# Designing a minibinder against SinR

The HTH-type transcriptional regulator SinR poses a mixed chemical problem. Its site combines exposed backbone that needs hydrogen-bond partners, nonpolar side chains that favor burial, and acidic groups that are costly to remove from water. Here a 91-residue minibinder has to accommodate all three.

Target sequence: MDNNISIIGLNIKRIRQEKGISAYRLAKEANVGASTISQIESGKRQSLNTKTIEKIANVLGVATDELLSVEEDVEYIVTDVEQTMHLVLSSDELTLDDIEMSAEEKAQLKMAIEIALNSIRKQRKK

Starting binder: QFIIRVRKVSDEDFERIERLIERLKRSGLSRREKRRILKELLAEILGIDVDEIRGAIPEIYIFIGKNTRIAVLVQLKDGRIILILRRRPPN

The predicted pose of the binder on its target:
Amino acid sequence: MDNNISIIGLNIKRIRQEKGISAYRLAKEANVGASTISQIESGKRQSLNTKTIEKIANVLGVATDELLSVEEDVEYIVTDVEQTMHLVLSSDELTLDDIEMSAEEKAQLKMAIEIALNSIRKQRKK
Amino acid sequence: QFIIRVRKVSDEDFERIERLIERLKRSGLSRREKRRILKELLAEILGIDVDEIRGAIPEIYIFIGKNTRIAVLVQLKDGRIILILRRRPPN
């Protein structure tokens, strides 16, 4: 189970939502792959190269340092279903039917969720 | 939705967490007792009641561009998440 959080992804999502920019529009205007934005925001991708960071920052109208910052005065909001499920499955006292889930049971559920999410993604592509 | 807030703590407090985690790994304590002991220290450092803590991830990687930092993730029963990071020392 991956125990990681992408600060860049959380910052990109927060700033683009504050400015009313969809992930699709951001990818298009920054001339980056549409999956790049979704992957970094969901936590599936943890890092971006410097040139990509600059392109995204330019479209968002912010300095690159703002995308790279971790600050105490910021609320990082996670609404993405994939990232939400990763956090839930990382929970130490997660239960099913009042029985604590084992690592094996969590891995089984994680795989099923990933399969379902990938099916949804395929349905969205043309 | 999850709301994540960051708490930057002193090197000393972060080292207290790291040392506790290492002691617990070597102990013969049950998983339940290890969780309780860890939660008590985290609550002390955060200045909250231990009963507010649902659970914790003692080592999580925070990716910031090309850099990686280590944090402790604390899950609260009300759904908030606190990331505990080392405060950077002054230059």

All structures and binding outcomes below are computed, not measured. Each round makes one or more replacements in the parent, the best design so far, and is compared with it.

## Round 1

Problem: Binder K39, in helix 2, forms a salt bridge with target E93. Say we introduce K39→R. Is the prediction a gain, a loss or no real change in binding?

Solution: A predicted gain, and R39 is carried forward. Arginine bridges both target D92 and E93, probably because its broad guanidinium group can serve neighboring carboxylates. Binder A56 also gains backbone hydrogen bonds to target D92, although binder I4 and Q75 lose some contacts.

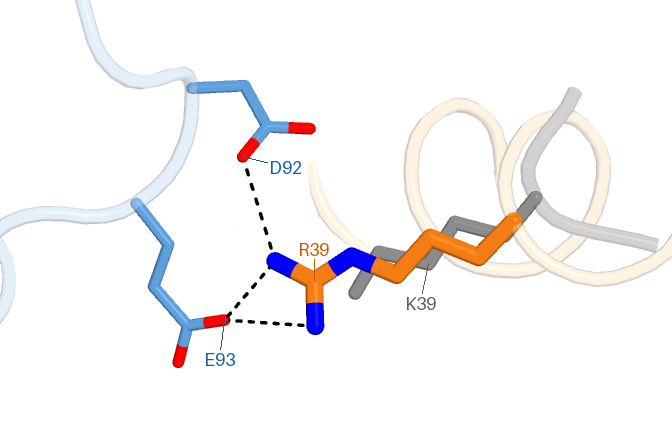
K39→R beside target D92 and E93, with the old side chain gray, the new one orange and target residues blue. Each close-up shows one of several predicted models, with close polar atoms joined by dashes; a bond that most other predictions lack is treated as absent in the text.

## Round 2

Problem: Binder F63, in strand 3, pairs its backbone with target I5 and I7 and lies against target M1, N4 and Q46. Is F63→Q expected to help binding, hinder it or neither?

Solution: Neither, so the parent stays. Glutamine keeps the backbone pairing and the contact with target Q46, suggesting that the ring's other contacts add little.

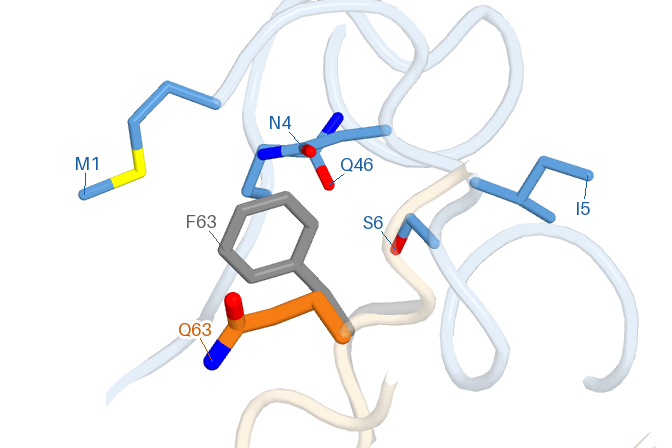
F63→Q with target M1, N4, I5, S6 and Q46.

## Round 3

Problem: F63→H swaps the same ring, beside target M1, N4 and Q46, for a polar one. Would dropping it mean missing a better predicted binder?

Solution: No, predicted binding is about the same. Histidine adds a hydrogen bond to target N4 and loses target M1. The backbone pairing again survives and may be what counts here.

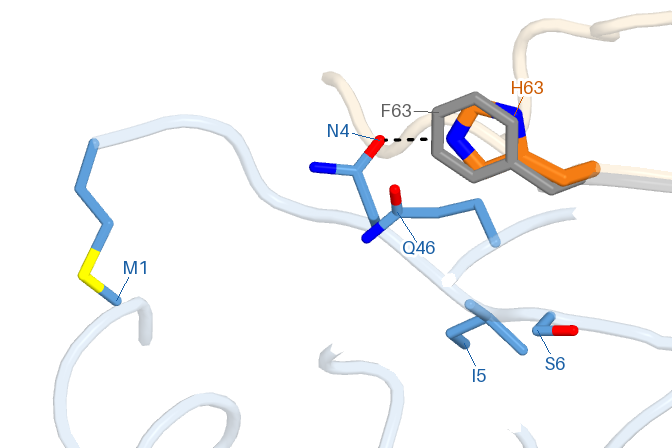
F63→H with target M1, N4, I5, S6 and Q46.

## Round 4

Problem: Binder V6, in strand 1, touches target V70, E72 and Y76. Does V6→P bring a predicted gain, a loss or no real change?

Solution: No real change in modelled binding. Proline keeps those neighbors and adds target E71. Valine makes no backbone hydrogen bond to the target here, which may be why proline fits.

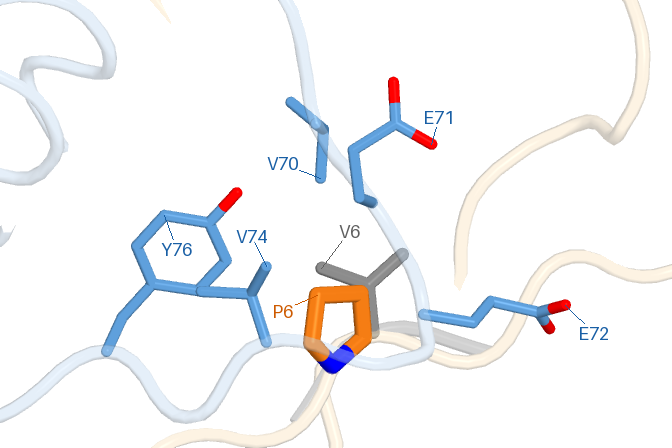
V6→P with target V70, E71, E72, V74 and Y76.

## Round 5

Problem: Binder F2, in strand 1, pairs with the backbone of target V78 and rests on target T84, L87 and V88. Is F2→Y a help, a hindrance or neither?

Solution: Neither, by prediction. Tyrosine loses target V88 but keeps the rest, and its hydroxyl finds no partner on the target.

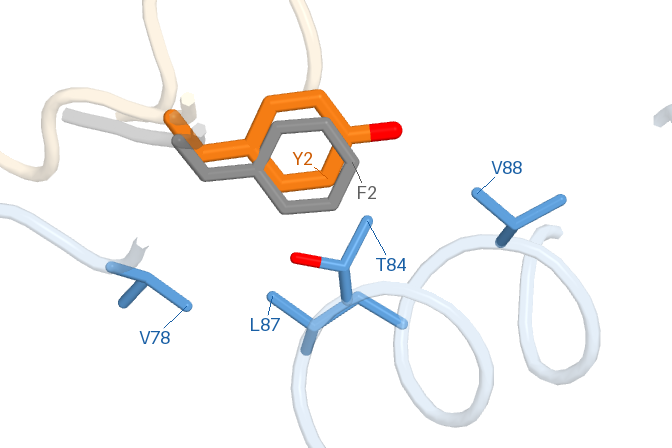
F2→Y with target V78, T84, L87 and V88.

## Round 6

Problem: Binder R35, in helix 2, touches target D92 and E93, hydrogen-bonds to the D92 backbone and forms salt bridges with target E93 and E100. Would skipping R35→H cost us a better binder?

Solution: No, predicted binding declines. Histidine merely touches target D92, and binder A56 loses its backbone pairing with that residue. A shorter, mostly neutral side chain probably cannot satisfy this acidic cluster.

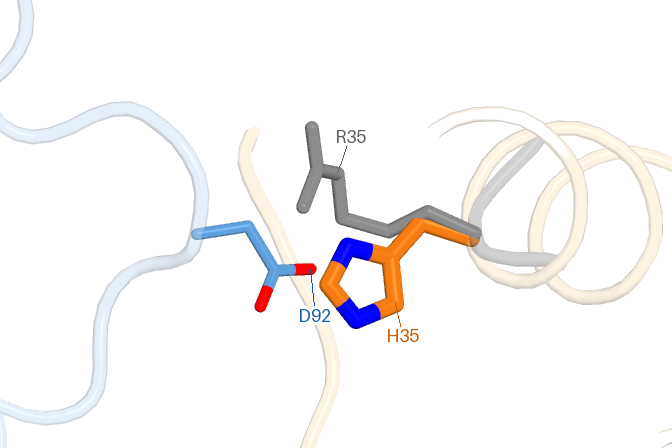
R35→H near target D92, with the old binder laid onto the new pose.

## Round 7

Problem: Say we make R35→K, keeping a positive charge beside target D92, E93 and E100. Gain, loss or no real change?

Solution: A predicted loss. Lysine holds target D92 and E100 but lets go of E93, and the pairing of binder A56 is again lost. Charge alone seems insufficient; arginine's reach and multiple donors probably matter.

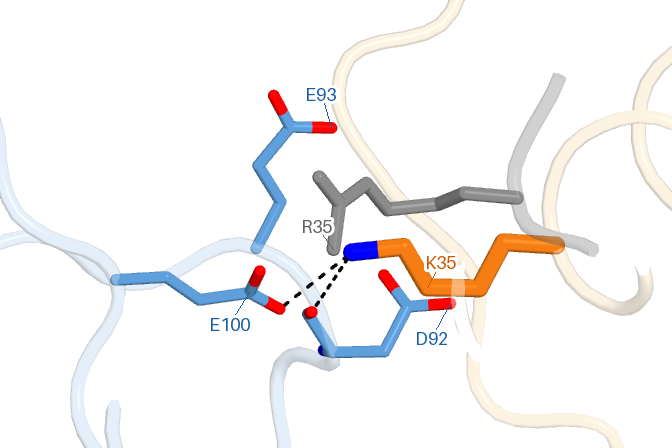
R35→K with target D92, E93 and E100.

## Round 8

Problem: Binder F2 pairs with target V78 and covers target T84, L87 and V88, while binder T68, in strand 4, has no lasting target contact. What is the verdict on F2→L/T68→E: help, hindrance or neither?

Solution: A predicted help, and both enter the parent. Leucine keeps only target V78 and T84, and glutamate just grazes target M1. Binder K8 gains contact with target V70, while binder Q1 and I57 lose contacts. These shifts do not explain the gain, and neither replacement can be credited alone.

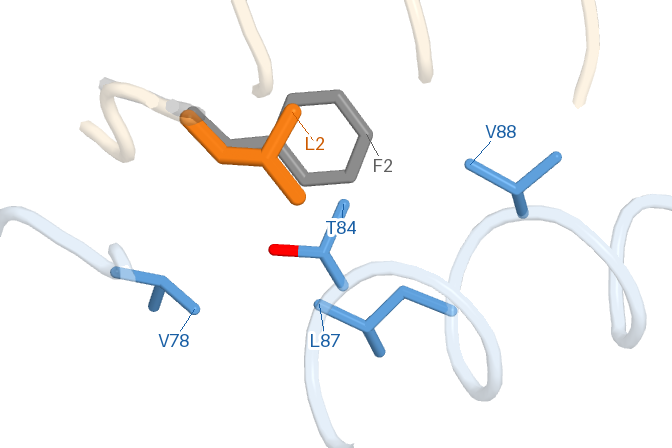
F2→L with target V78, T84, L87 and V88.

## Round 9

Problem: Binder Y61, in strand 3, touches target M1 and N4 and pairs with the backbone of target N3 and I5. Would dropping Y61→G mean missing a better binder?

Solution: No, modelled binding is about the same. Glycine retains only the pairing with target I5, so the ring appears dispensable. Binder R31 also loses its salt bridge to target E100, at no evident cost.

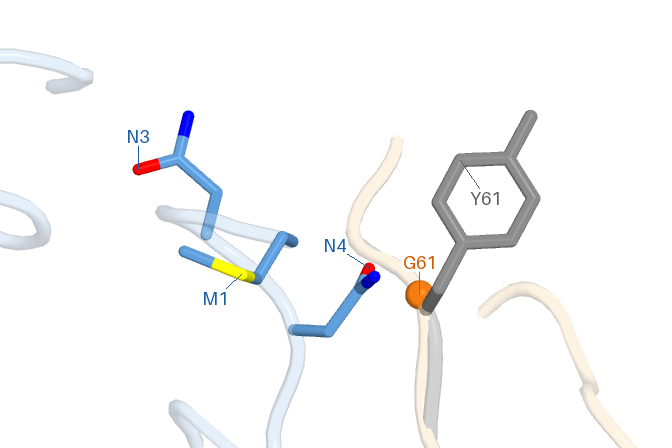
Y61→G with target M1, N3 and N4.

## Round 10

Problem: Binder L2 pairs with target V78 and touches target T84. Say we introduce L2→I. Gain, loss or no real change?

Solution: No real change is predicted. Isoleucine makes the same contacts, suggesting that either branching pattern suits this largely nonpolar patch.

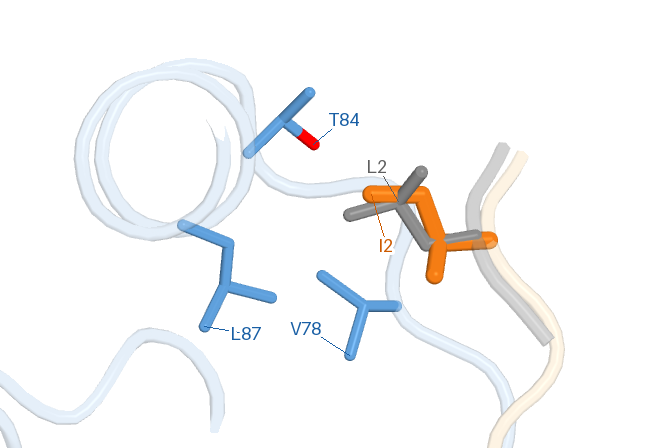
L2→I with target V78, T84 and L87.

## Round 11

Problem: Binder I3, in strand 1, lies against target E75, and binder E59, in a loop, only brushes target N3. Does I3→L/E59→H help, hinder or do neither?

Solution: Neither, in the prediction. Both new residues repeat the old contacts, as might be expected of a conservative swap and a peripheral one.

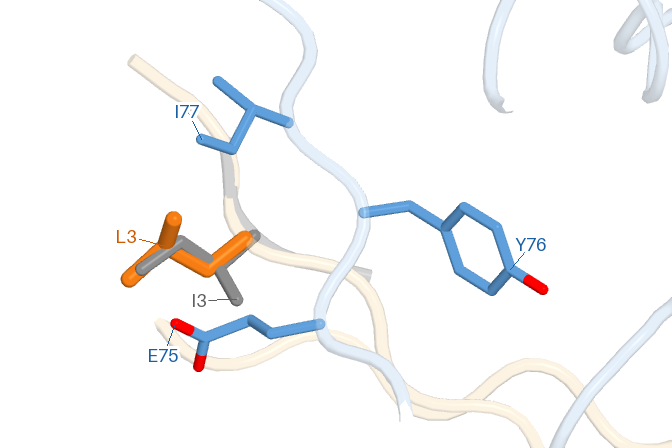
I3→L with target E75, Y76 and I77.

## Round 12

Problem: R35→H returns on the current parent, where arginine still engages target D92, E93 and E100. Would leaving it out forfeit a better binder?

Solution: No, predicted binding declines again. Histidine now keeps the hydrogen bond to the target D92 backbone but forms neither salt bridge, and binder R39 loses its bridge to D92. The missing charge pairs are the likely cause.

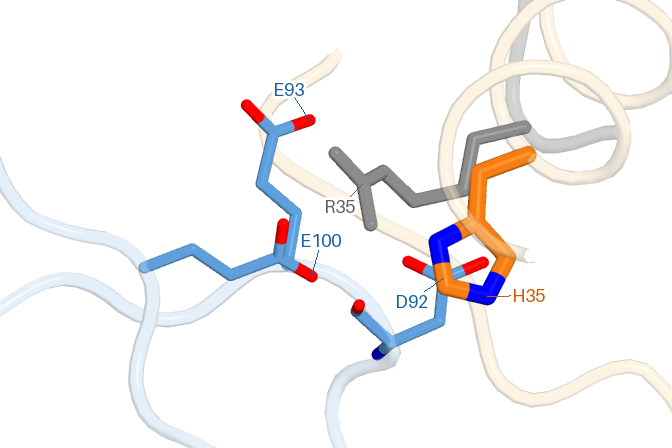
R35→H with target D92, E93 and E100.

## Round 13

Problem: Binder Y61 still touches target M1 and N4 and pairs with target N3 and I5. With Y61→P, should we expect a gain, a loss or no real change?

Solution: A predicted gain, and P61 joins the parent. Proline touches only target N4 and gives up the backbone pairing, while binder R80 gains a salt bridge with target E75. The contacts do not clearly explain the gain. Since glycine changed little, proline's rigidity may matter more than removing the aromatic ring.

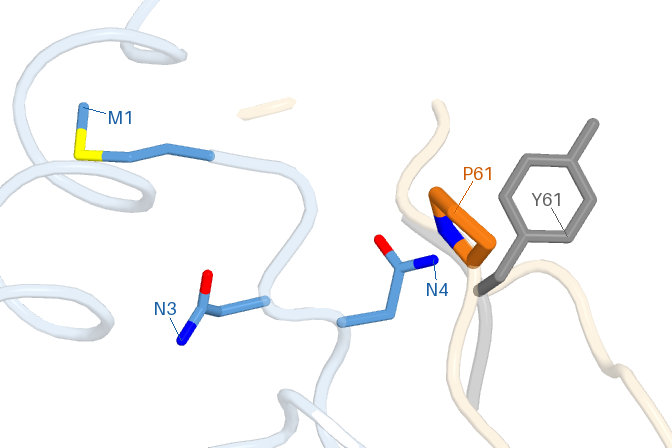
Y61→P with target M1, N3 and N4.

## Round 14

Problem: R35→L puts a nonpolar side chain where binder R35 meets target D92, E93 and E100. Help, hindrance or neither?

Solution: A hindrance to predicted binding. Leucine touches target D92 but offers no hydrogen bond or salt bridge. Like histidine and lysine, it seems unable to reproduce arginine's network.

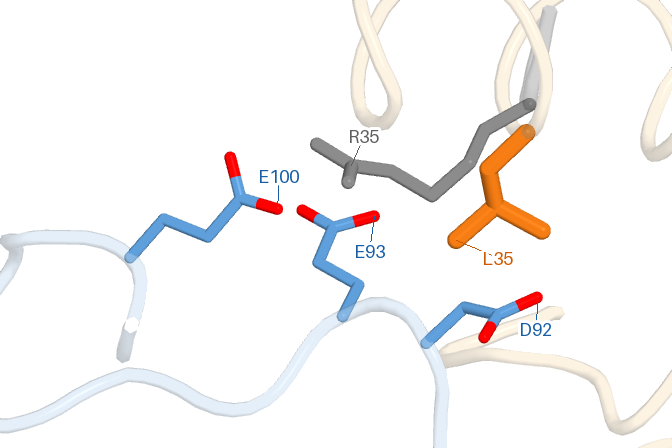
R35→L with target D92, E93 and E100.

## Round 15

Problem: Binder I4, in strand 1, pairs with the backbone of target Y76. Would discarding I4→K mean missing a better binder?

Solution: No, predicted binding is far worse. The complex has no reliable modelled arrangement, so new contacts cannot be assigned. Isoleucine lay against target Y76 and V78 in the starting design, and a charge may be poorly tolerated in those nonpolar surroundings.

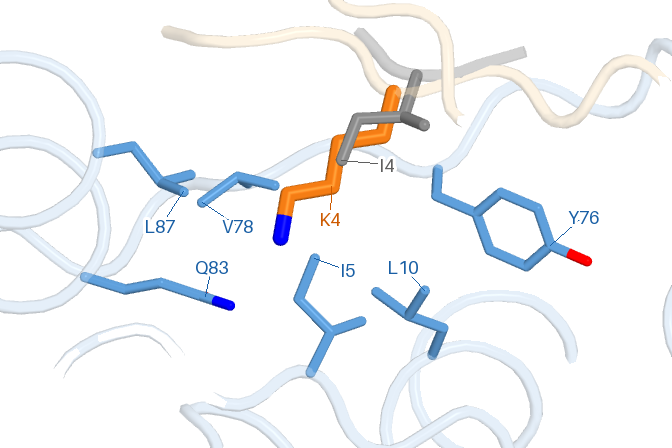
I4→K with target I5, L10, Y76, V78, Q83 and L87.

## Round 16

Problem: Say we make L2→H, where binder L2 pairs with target V78 and touches target T84. Gain, loss or no real change?

Solution: A large predicted loss. Histidine keeps both contacts, so they do not explain it, though the bridge from binder R80 to target E75 disappears. Phenylalanine, tyrosine, leucine and isoleucine were all tolerated, so this more polar ring may be costly to bury.

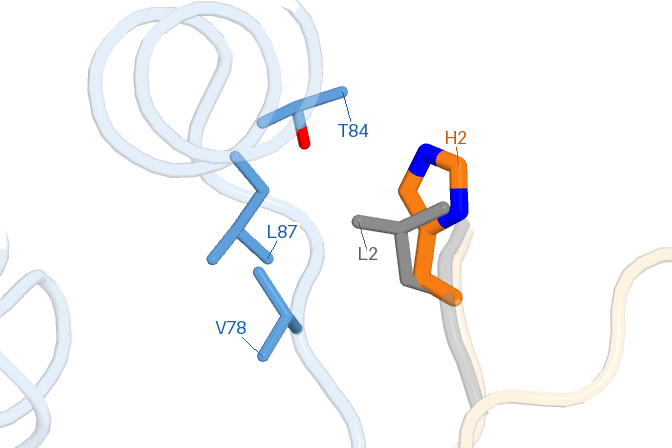
L2→H with target V78, T84 and L87.

## Round 17

Problem: Binder Q75, in strand 4, hydrogen-bonds to target S91. Is Q75→M a help, a hindrance or neither?

Solution: Neither, as modelled. Methionine lies against target L87 and S91, perhaps trading a hydrogen bond for packing of similar worth. The binder R80 bridge vanishes here too, so its loss alone is unlikely to explain round 16.

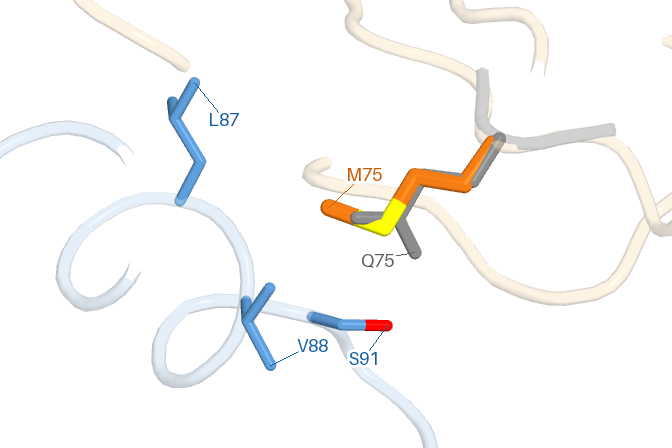
Q75→M with target L87, V88 and S91.

## Round 18

Problem: Binder I62, in strand 3, rests on target I5. Would dropping I62→L mean missing a better binder?

Solution: No, predicted binding declines sharply. Leucine touches both target I5 and I7, and binder L83 also reaches I5, so the added packing does not account for the result. Isoleucine's β-branched shape may better support the strand or fit this spot.

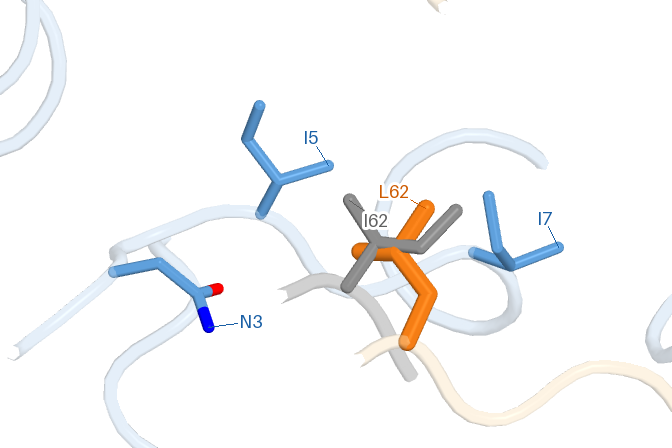
I62→L with target N3, I5 and I7.

## Round 19

Problem: Binder R54, in strand 2, makes only glancing contact with target E93. Say we introduce R54→F. Gain, loss or no real change?

Solution: No real change in predicted binding. Phenylalanine settles against target E93, while binder R35 loses its packing there but keeps its salt bridges. Position 54 seems peripheral to the charge network.

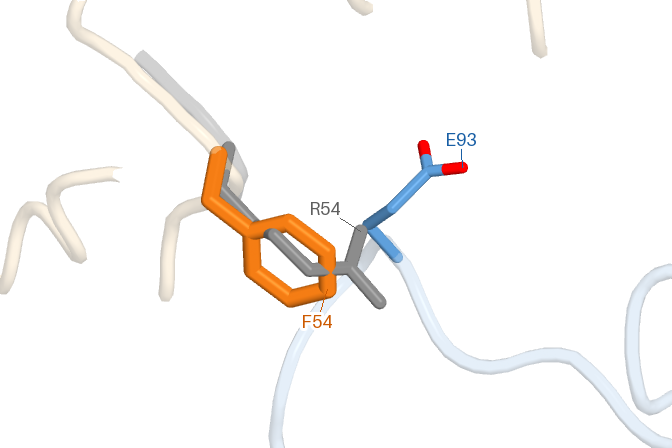
R54→F beside target E93.

## The resulting design

The best design is the parent from round 13. It carries F2→L/K39→R/Y61→P/T68→E and is predicted to bind far better than the start, with a confidently modelled interface.

Final binder: QLIIRVRKVSDEDFERIERLIERLKRSGLSRREKRRILRELLAEILGIDVDEIRGAIPEIPIFIGKNERIAVLVQLKDGRIILILRRRPPN

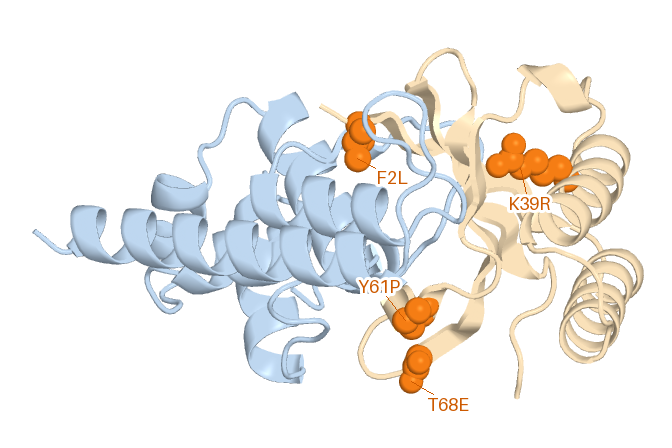
The whole final complex, with the target pale blue, the binder pale orange and side chains that differ from the start as orange spheres.

## What SinR wants from a binder

The predictions favor two paired strands and a positively charged helix face. Binder L2 and I4 pair with target V78 and Y76, and binder F63 pairs with target I5 and I7. Binder R35 and R39 engage target D92, E93 and E100, with binder A56 bonding to the D92 backbone.

The favored binder side chains are a largely hydrophobic one at 2, isoleucine at 4 and 62, arginine at 35 and 39, and proline at 61. Leucine at 2 and glutamate at 68 are favored as a pair. Positions 6, 54, 63 and 75 tolerate the alternatives tried, as do 3 and 59 changed together.

The predictions argue most strongly against histidine at 2, lysine at 4 and leucine at 62, and also against histidine, lysine or leucine at 35. Even a conservative replacement, or one that adds contacts, can lower predicted binding.